Reading a nanobody interface, mutation by mutation

The target is a tetratricopeptide repeat-containing protein, or possibly one domain of it: MEGKELKATLKLARDAIRAKEYKETLKHCKSILKHDKSNYNALVFVGVAAEGLEQPEQAIAAYRKATDIAPEQGLAWQGLCSFYEKADKEAYKADLAMVYEKLMHLCSE

The starting binder is a nanobody: EVQLVESGGGLVQTGDSLRLSCAASGSDFDIIAMAWFRQAPGKQRELVARVFSNGTTYYADFAKVRFTISRDTAKQTVYLQMSSLRPEDTAVYYCAVFGRTDNYWGQGTQVTVSS

Predicted starting complex, target first:
């Protein structure tokens, strides 16, 4: 899966997120990840969908994998930020502080 | 899509204050954070300040004393209050919105501080 097909499938996943259809989101992301297991946007969208399905361990794992793949890109860090802020802030205080510091220095485009 | 409209820039004198505004509008947003960046001629764009959805703020060192970021969640508007302006603050100031699946940037507003 490359080029136009990849772009279209990512768009379908993003549209599904906006419609809060998280199982549909995961279906599209799995299709992408079958071809490219390290696709950054697909992993970010897995994180978002897993959060929406109340699967916090899967969400954090997906976001963290995305930050390993492209630590300079902001969406995965923004996902971790949202996750930690919604969770027990006191339990994730150090993690949240690190994410805020990272986001302070990123130039997102 | 989110649209950003900045306002409040202009020509001022050293020591003056300005308040920049940026209103976000559109049909789609899980907003994580809103921010102001600036770019002076011949320089790279740099963060001025950021505010997260829970109200947490961060400032660049040059902005910590003289600038205040705030947001009005009901209007989806972010503000930058700039005081004690100096010629080195001259730049195009950009509003930015950071979401879960996308980021958005304004067109920028010029701030010029004369000596």
């Amino acid at each position: 899966m490359e080029g136009k097909e990849l772009k279209a499938t990512l768009k379908l996943a993003r549209d599904a997120i906006r419609a809060k259809e998280y199982k549909e989101t995961l279906k599209h992301c799995k299709s992408i990840l079958k071809h490219d297991k390290s696709n950054y946007n697909a992993l970010v969208f897995v994180g978002v969908a897993a959060e929406g399905l109340e699967q916090p361990e899967q969400a954090i794992a997906a976001y963290r994998k995305a930050t390993d793949i492209a630590p300079e890109q902001g969406l995965a860090w923004q996902g971790l930020c949202s996750f930690y802020e919604k969770a027990d802030k006191e339990a994730y205080k150090a993690d949240l502080a690190m994410v805020y510091e990272k986001l302070m220095h990123l130039c997102s485009e | 899509e989110v649209q950003l409209v900045e306002s409040g820039g202009g020509l001022v004198q050293t020591g003056d204050s300005l308040r920049l505004s940026c209103a976000a509008s559109g049909s789609d947003f899980d907003i994580i954070a809103m921010a102001w960046f600036r770019q002076a001629p011949g320089k790279q764009r740099e963060l001025v300040a950021r505010v997260f959805s829970n109200g947490t703020t961060y400032y660049a060192d040059f902005a910590k004393v003289r600038f205040t970021i705030s947001r009005d969640t009901a209007k989806q508007t972010v503000y930058l209050q700039m005081s004690s302006l100096r010629p080195e603050d001259t730049a195009v100031y950009y509003c930015a919105v950071f979401g879960r699946t996308d980021n958005y940037w304004g067109q920028g507003t010029q701030v010029t501080v004369s000596s």

The site is largely helical. The binder's CDR3 loop reaches target Arg14, Ile17, Phe45, Val48 and Glu51 and hydrogen-bonds to target Gln78. CDR1 meets target Arg18, Gln78, Cys81 and Ser82, while CDR2 lies against target Cys81, Glu85, Tyr100, Leu103 and Met104. Numbering runs sequentially along each chain, without an antibody scheme.

All structures and binding effects here are model predictions, and experiments could disagree. Each trial is compared with the baseline, the best design so far.

Q: Is the I32N/F52E variant worse at binding the target than the starting design?

A: Yes, it is predicted to be worse, and the baseline stays. In CDR1, Ile32 rests against target Gln78, Cys81 and Ser82, but asparagine keeps only Gln78. In CDR2, Phe52 lies against target Cys81, Tyr100 and Leu103. Glutamate keeps Tyr100 and hydrogen-bonds to Gln78, but brings negative charge near target Glu85. Lost nonpolar contact and repulsion are plausible causes, though neither mutation is tested alone.

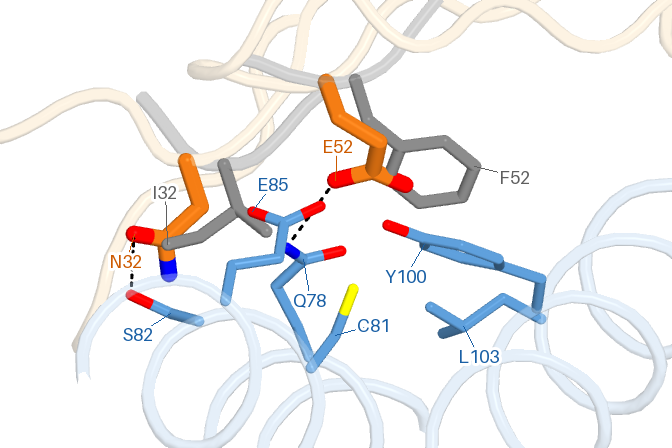
F52E and I32N near target Gln78, Cys81, Glu85 and Tyr100, with old side chains gray, new ones orange and target residues blue. Throughout, dashed lines are the polar contacts of just the one model drawn; only those that persist from model to model count as bonds in the text.

Q: Can you help me understand how I32G/S53Y/T101I affects recognition of the target?

A: Predicted recognition improves, and this becomes the baseline. In CDR3, Ile101 keeps threonine's contacts with target Arg14, Ile17 and Phe45 and adds Arg18 and Val48. Binder Phe29 also settles against this patch. Meanwhile, Gly32 has no lasting contact, Tyr53 gives up serine's hydrogen bond to target Glu85, and binder Asp102 loses its salt bridge to target Arg14. Better nonpolar coverage may outweigh these losses, but the three mutations share the credit.

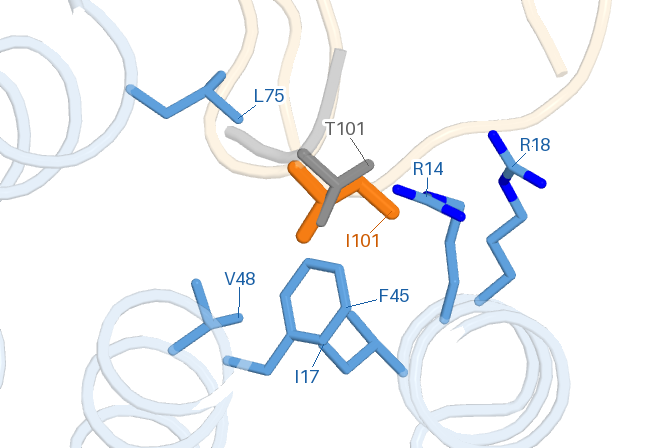
T101I among target Arg14, Ile17, Arg18, Phe45 and Val48.

Q: If F52L/F98W were made, would binding suffer?

A: Yes, predicted binding suffers greatly, so both are dropped. Leu52 keeps target Tyr100 but loses Cys81, Leu103 and Met104, and binder Asn54 loses its hydrogen bond to Tyr100. In CDR3, Trp98 extends beyond target Gln78 to Gly74, Leu103 and Leu106, yet touching more does not rescue the pair. Leucine may underfill its space, or tryptophan may displace its neighbours.

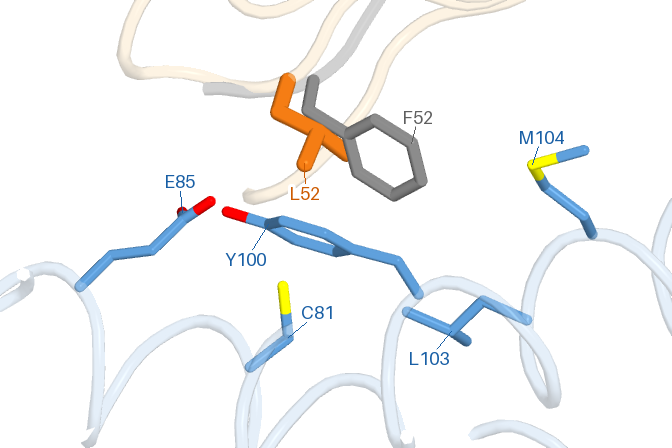
F52L beside target Cys81, Tyr100, Leu103 and Met104.

Q: Would R50L tighten or loosen the grip on the target?

A: Tighten it, by prediction, and R50L joins the baseline. Arg50 in CDR2 touches target Met104 and Cys107, while leucine touches only Met104. Binder Phe98 now reaches Cys107, and binder Glu1 and Asp102 form salt bridges with target Arg18, although binder Phe29 leaves target Ile17 and Val48. This gain belongs to one mutation, probably because leucine suits a nonpolar surface where a charge is costly to bury.

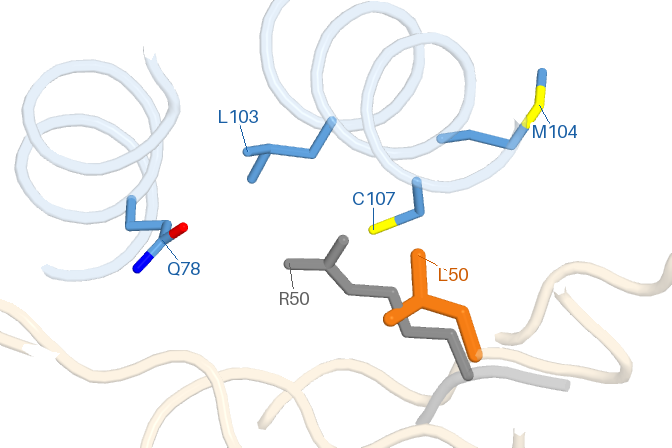
R50L near target Leu103, Met104 and Cys107.

Q: Does F29I/Y53K/N54D make the binder stickier?

A: No, it is modelled as about equally sticky and is not kept. Ile29 in CDR1 loses phenylalanine's contact with target Lys20. Lys53 leans on target Glu85, which tyrosine only grazes, and Asp54 preserves the hydrogen bond to target Tyr100. These changes may be minor or may cancel.

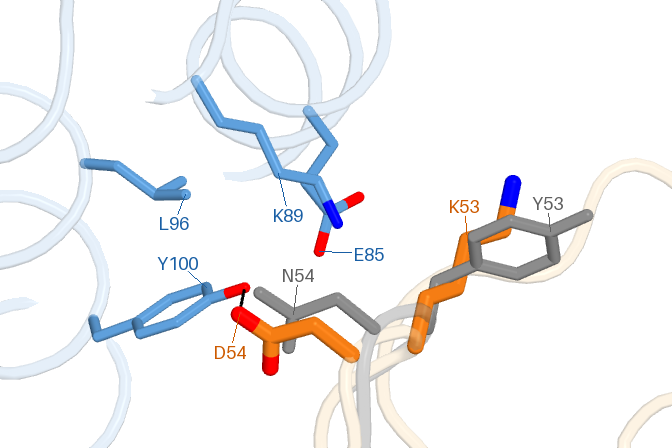
N54D and Y53K near target Glu85, Lys89 and Tyr100.

Q: Is the F52Y/G99N/I101V variant worse at binding than the baseline?

A: Yes, it is predicted to be far worse and is discarded. Tyr52 gains a hydrogen bond to the backbone of target Tyr100 but loses Cys81. The smaller Val101 touches target Arg14 in place of Ile17, Arg18 and Phe45. The hydrogen bonds to target Gln78 from the binder's Gly99 backbone and Asn103 both vanish. A disturbed CDR3 is a reasonable explanation, though any of the mutations could contribute.

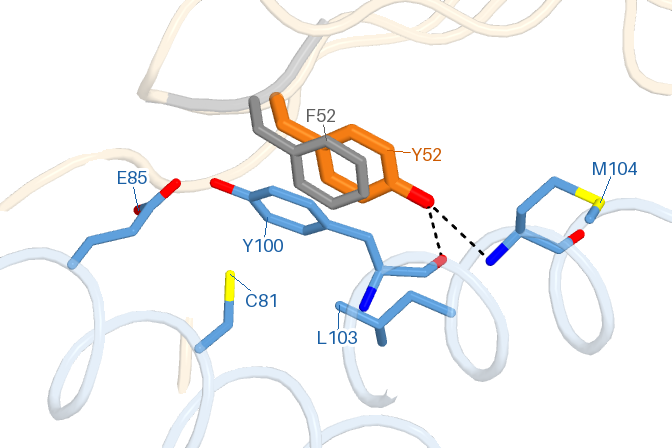
F52Y beside target Cys81, Tyr100 and Leu103.

Q: I wonder, what does Y58N do to recognition?

A: Computed recognition looks essentially the same, so Tyr58 stays. Asparagine at this CDR2 position still meets target Met104, while small contacts come and go elsewhere. The aromatic ring seems dispensable here.

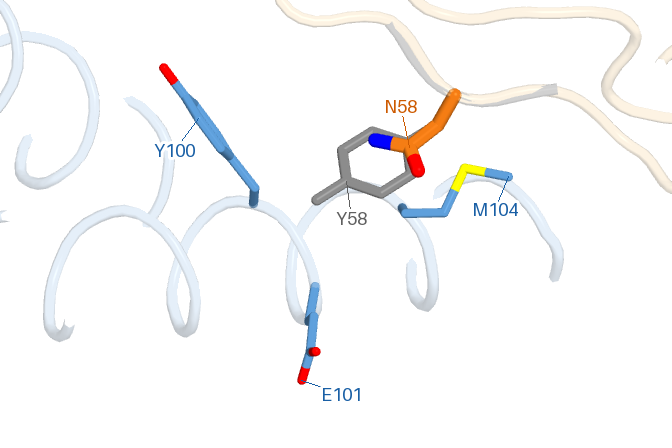
Y58N near target Tyr100, Glu101 and Met104.

Q: If D30Y/Y53F were made, would binding suffer?

A: No, it is expected to hold steady, and the baseline is unchanged. In CDR1, Asp30 forms a salt bridge with target Lys86. Tyrosine instead lies against Ser82 and Lys86 and hydrogen-bonds to Glu85, apparently an even trade. Binder Phe53, like the tyrosine it replaces, only brushes target Glu85.

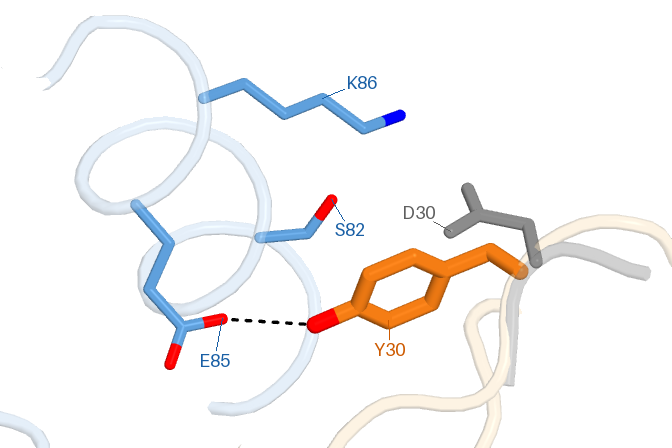
D30Y beside target Ser82, Glu85 and Lys86.

Q: Would F29V/G99A tighten or loosen the grip?

A: Likely neither, according to the prediction, and the pair is set aside. Binder residue 29 trades target Lys20 for Ile17. Ala99 keeps the backbone hydrogen bond to target Gln78 that the Asn99 variant loses, suggesting there is room for a small side chain.

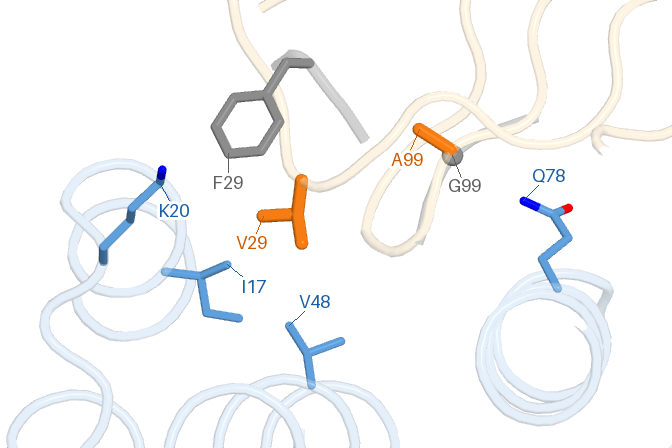
G99A and F29V with target Ile17, Lys20, Val48 and Gln78.

Q: Does F29E/G32P make the binder stickier?

A: Yes, it is predicted to be stickier, and both mutations enter the baseline. Pro32 rests on target Gln78, where glycine offers no stable contact, while Glu29 lets go of target Lys20. Target Arg18 exchanges its salt bridges with binder Glu1 and Asp102 for a hydrogen bond with binder Tyr104. Proline may steady CDR1, and glutamate may suit an exposed position, but their effects cannot be separated.

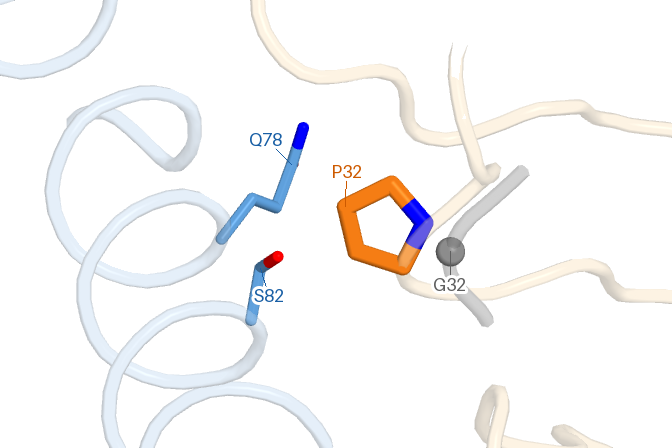
G32P beside target Gln78 and Ser82.

Q: Is the F52G/D102H variant worse at binding than this baseline?

A: Yes, it is computed to be worse and is not kept. Without its ring, binder residue 52 leaves target Cys81 and Leu103 and only skims Glu85 and Tyr100. Binder Asn54 also loses its hydrogen bond to Tyr100. CDR3 residue 102 hardly meets the target before or after, so the missing phenylalanine is the likelier cause, though it is not isolated.

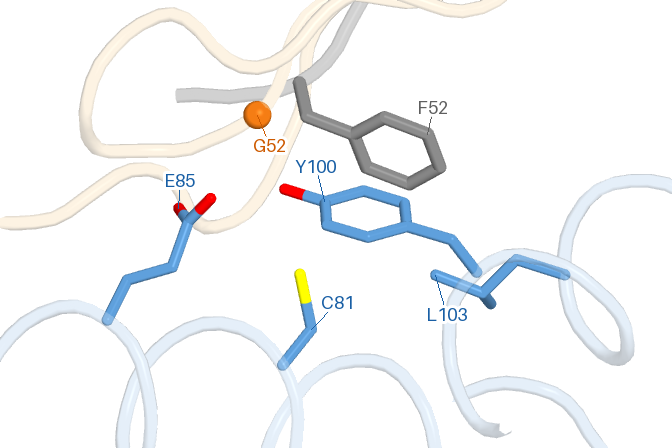
F52G near target Cys81, Glu85, Tyr100 and Leu103.

Q: Could you explain how Y53D/N54S affects recognition?

A: Predicted recognition is essentially unchanged, as is the baseline. Asp53 puts a negative charge near target Glu85. Ser54 keeps asparagine's hydrogen bond to target Tyr100 and adds hydrogen bonding to Glu85, which may offset the repulsion.

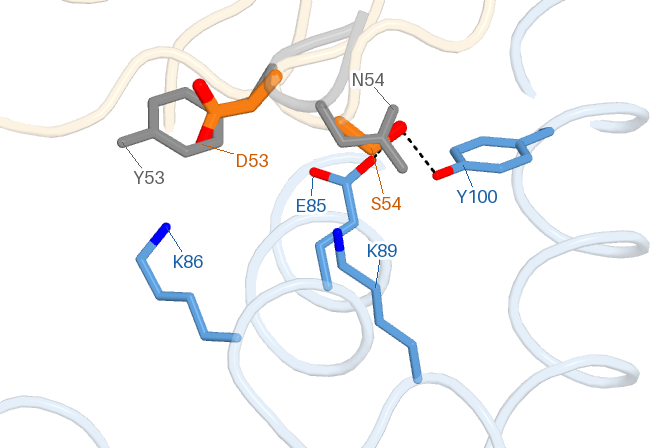
N54S and Y53D near target Glu85, Lys86 and Tyr100.

Q: If D30N were made, would binding suffer?

A: No, modelled binding holds steady, and Asp30 stays. The neutral amide gives up the salt bridge and scarcely reaches target Lys86. Surface salt bridges often contribute little because water competes for both charges, which may apply here.

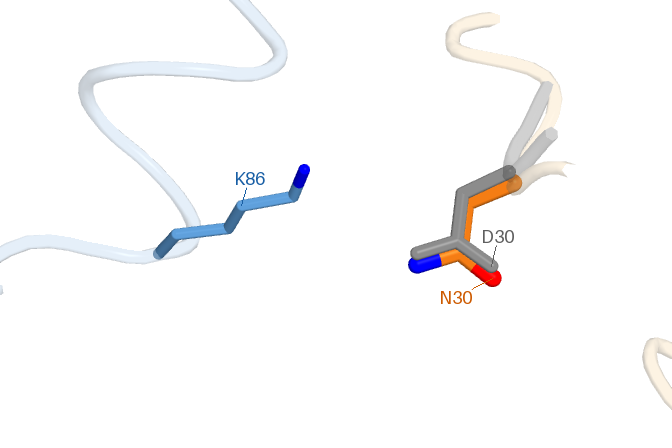
D30N beside target Lys86.

Q: Would Y53S tighten or loosen the grip?

A: Probably neither, as predicted binding is about the same, and Tyr53 remains. Returning to serine restores the hydrogen bond to target Glu85 without clear benefit. This suggests that S53Y is not the main source of the gain from I32G/S53Y/T101I.

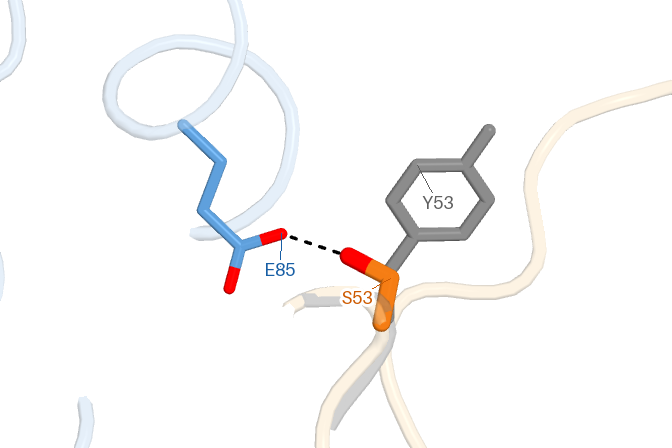
Y53S beside target Glu85.

Q: Does Y104S make the binder stickier?

A: No, it is predicted to be about equally sticky, so the baseline stands. Serine at this CDR3 position loses tyrosine's hydrogen bond to target Arg18. Binder Asp102 regains its salt bridge with that arginine, perhaps compensating.

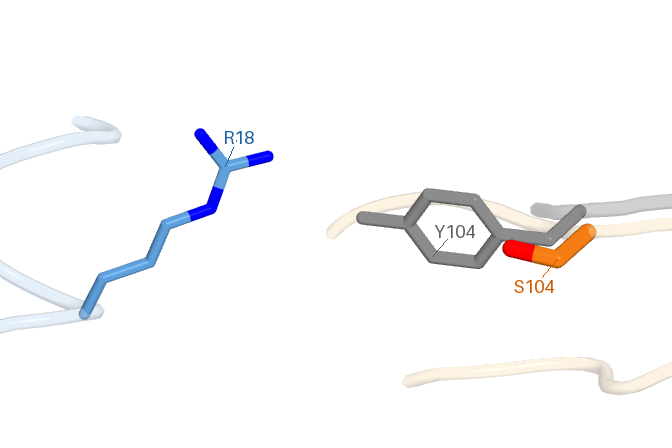
Y104S near target Arg18.

Q: Is the Y53K variant worse at binding than the baseline?

A: No, it is computed to be equivalent and is not adopted. Lysine could in principle pair with target Glu85, but like tyrosine it makes only glancing contact. A nearby opposite charge does not guarantee a salt bridge.

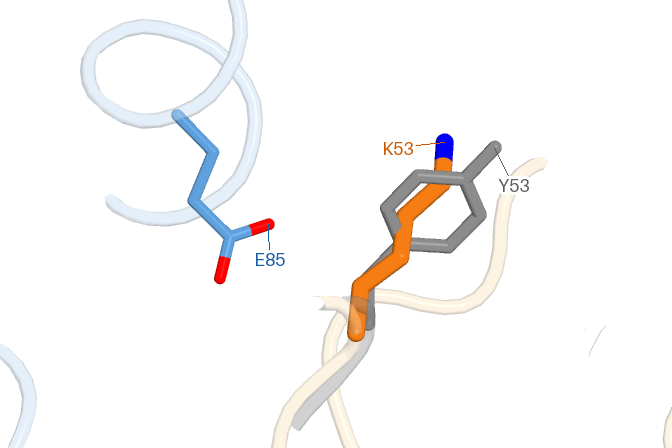
Y53K beside target Glu85.

Q: I wonder, how does Y58Q affect recognition?

A: Modelled recognition looks much the same, and Tyr58 is retained. Glutamine lies against target Tyr100 and Met104 as tyrosine does, again suggesting that this position needs no ring.

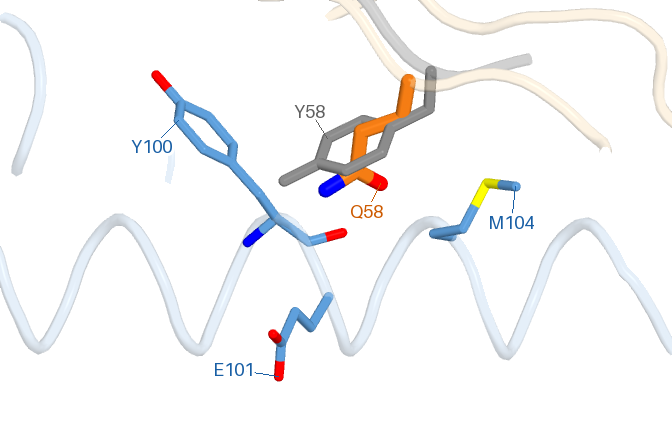
Y58Q near target Tyr100, Glu101 and Met104.

Q: If Y58R/F98V were made, would binding suffer?

A: Yes, predicted binding suffers, and the pair is dropped. Arg58 keeps tyrosine's contacts and adds a salt bridge to target Glu101. Val98 still touches target Gln78 but no longer reaches Cys107, and binder Pro32 loses Gln78. Since position 58 tolerates other changes, suspicion falls on the smaller residue 98, although a cost from arginine cannot be excluded.

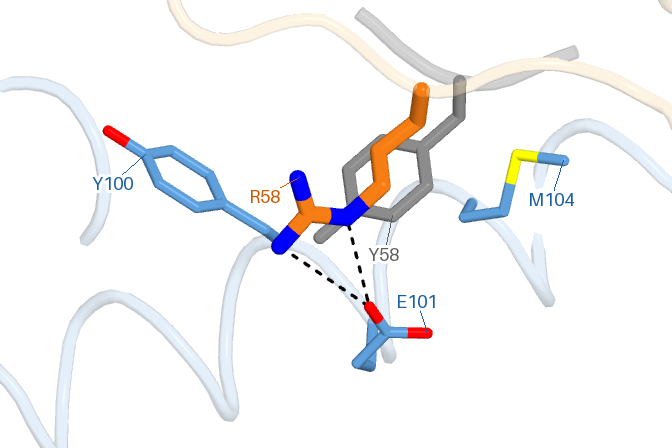
Y58R near target Tyr100, Glu101 and Met104.

Q: Would Y53L tighten or loosen the grip?

A: Neither is expected, and the baseline stays. Leucine only grazes target Glu85, as tyrosine does, consistent with a tolerant position at the rim of the interface.

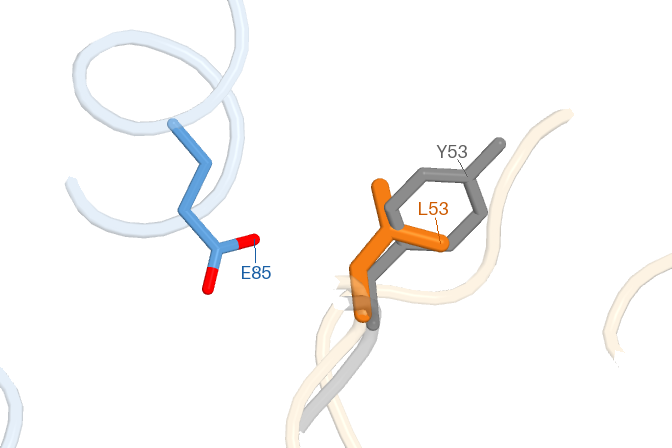
Y53L beside target Glu85.

The best design carries F29E/I32P/R50L/S53Y/T101I and is predicted to bind far better than the start, with a confidently modelled interface: EVQLVESGGGLVQTGDSLRLSCAASGSDEDIPAMAWFRQAPGKQRELVALVFYNGTTYYADFAKVRFTISRDTAKQTVYLQMSSLRPEDTAVYYCAVFGRIDNYWGQGTQVTVSS

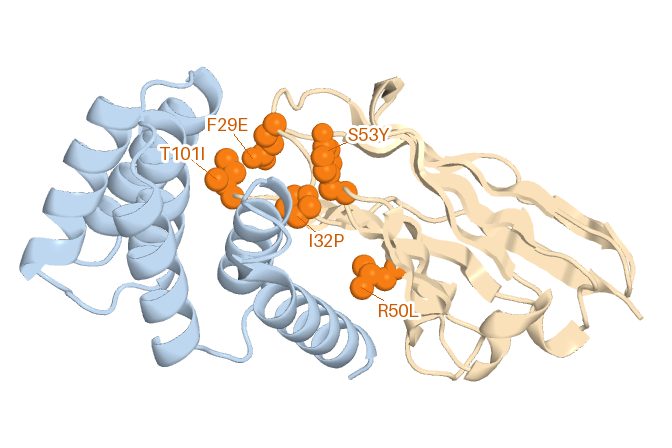
The whole final complex, with the target pale blue, the binder pale orange and side chains that differ from the start as orange spheres.

The predictions favor nonpolar coverage of two target patches. On the surface formed by Cys81, Tyr100, Leu103, Met104 and Cys107, they favor binder Phe52, Phe98 and leucine over arginine at 50, the only gain traced to a single mutation. Around target Ile17, Phe45 and Val48, they favor designs with binder Ile101. Between the patches, target Gln78 takes hydrogen bonds from binder Asn103 and the backbone of a small residue 99, glycine or alanine. It also supports binder Pro32, which is favored together with Glu29.

At binder position 54, asparagine, aspartate and serine can all hydrogen-bond to target Tyr100. Binder positions 30, 53, 58 and 104 tolerate the single mutations tried, and extra polar contacts at the rim bring no clear predicted gain. The changes to avoid are replacing binder Phe52 or Phe98, shrinking Ile101 and disrupting CDR3's hydrogen bonds to target Gln78, with the caution that each is seen only alongside other mutations.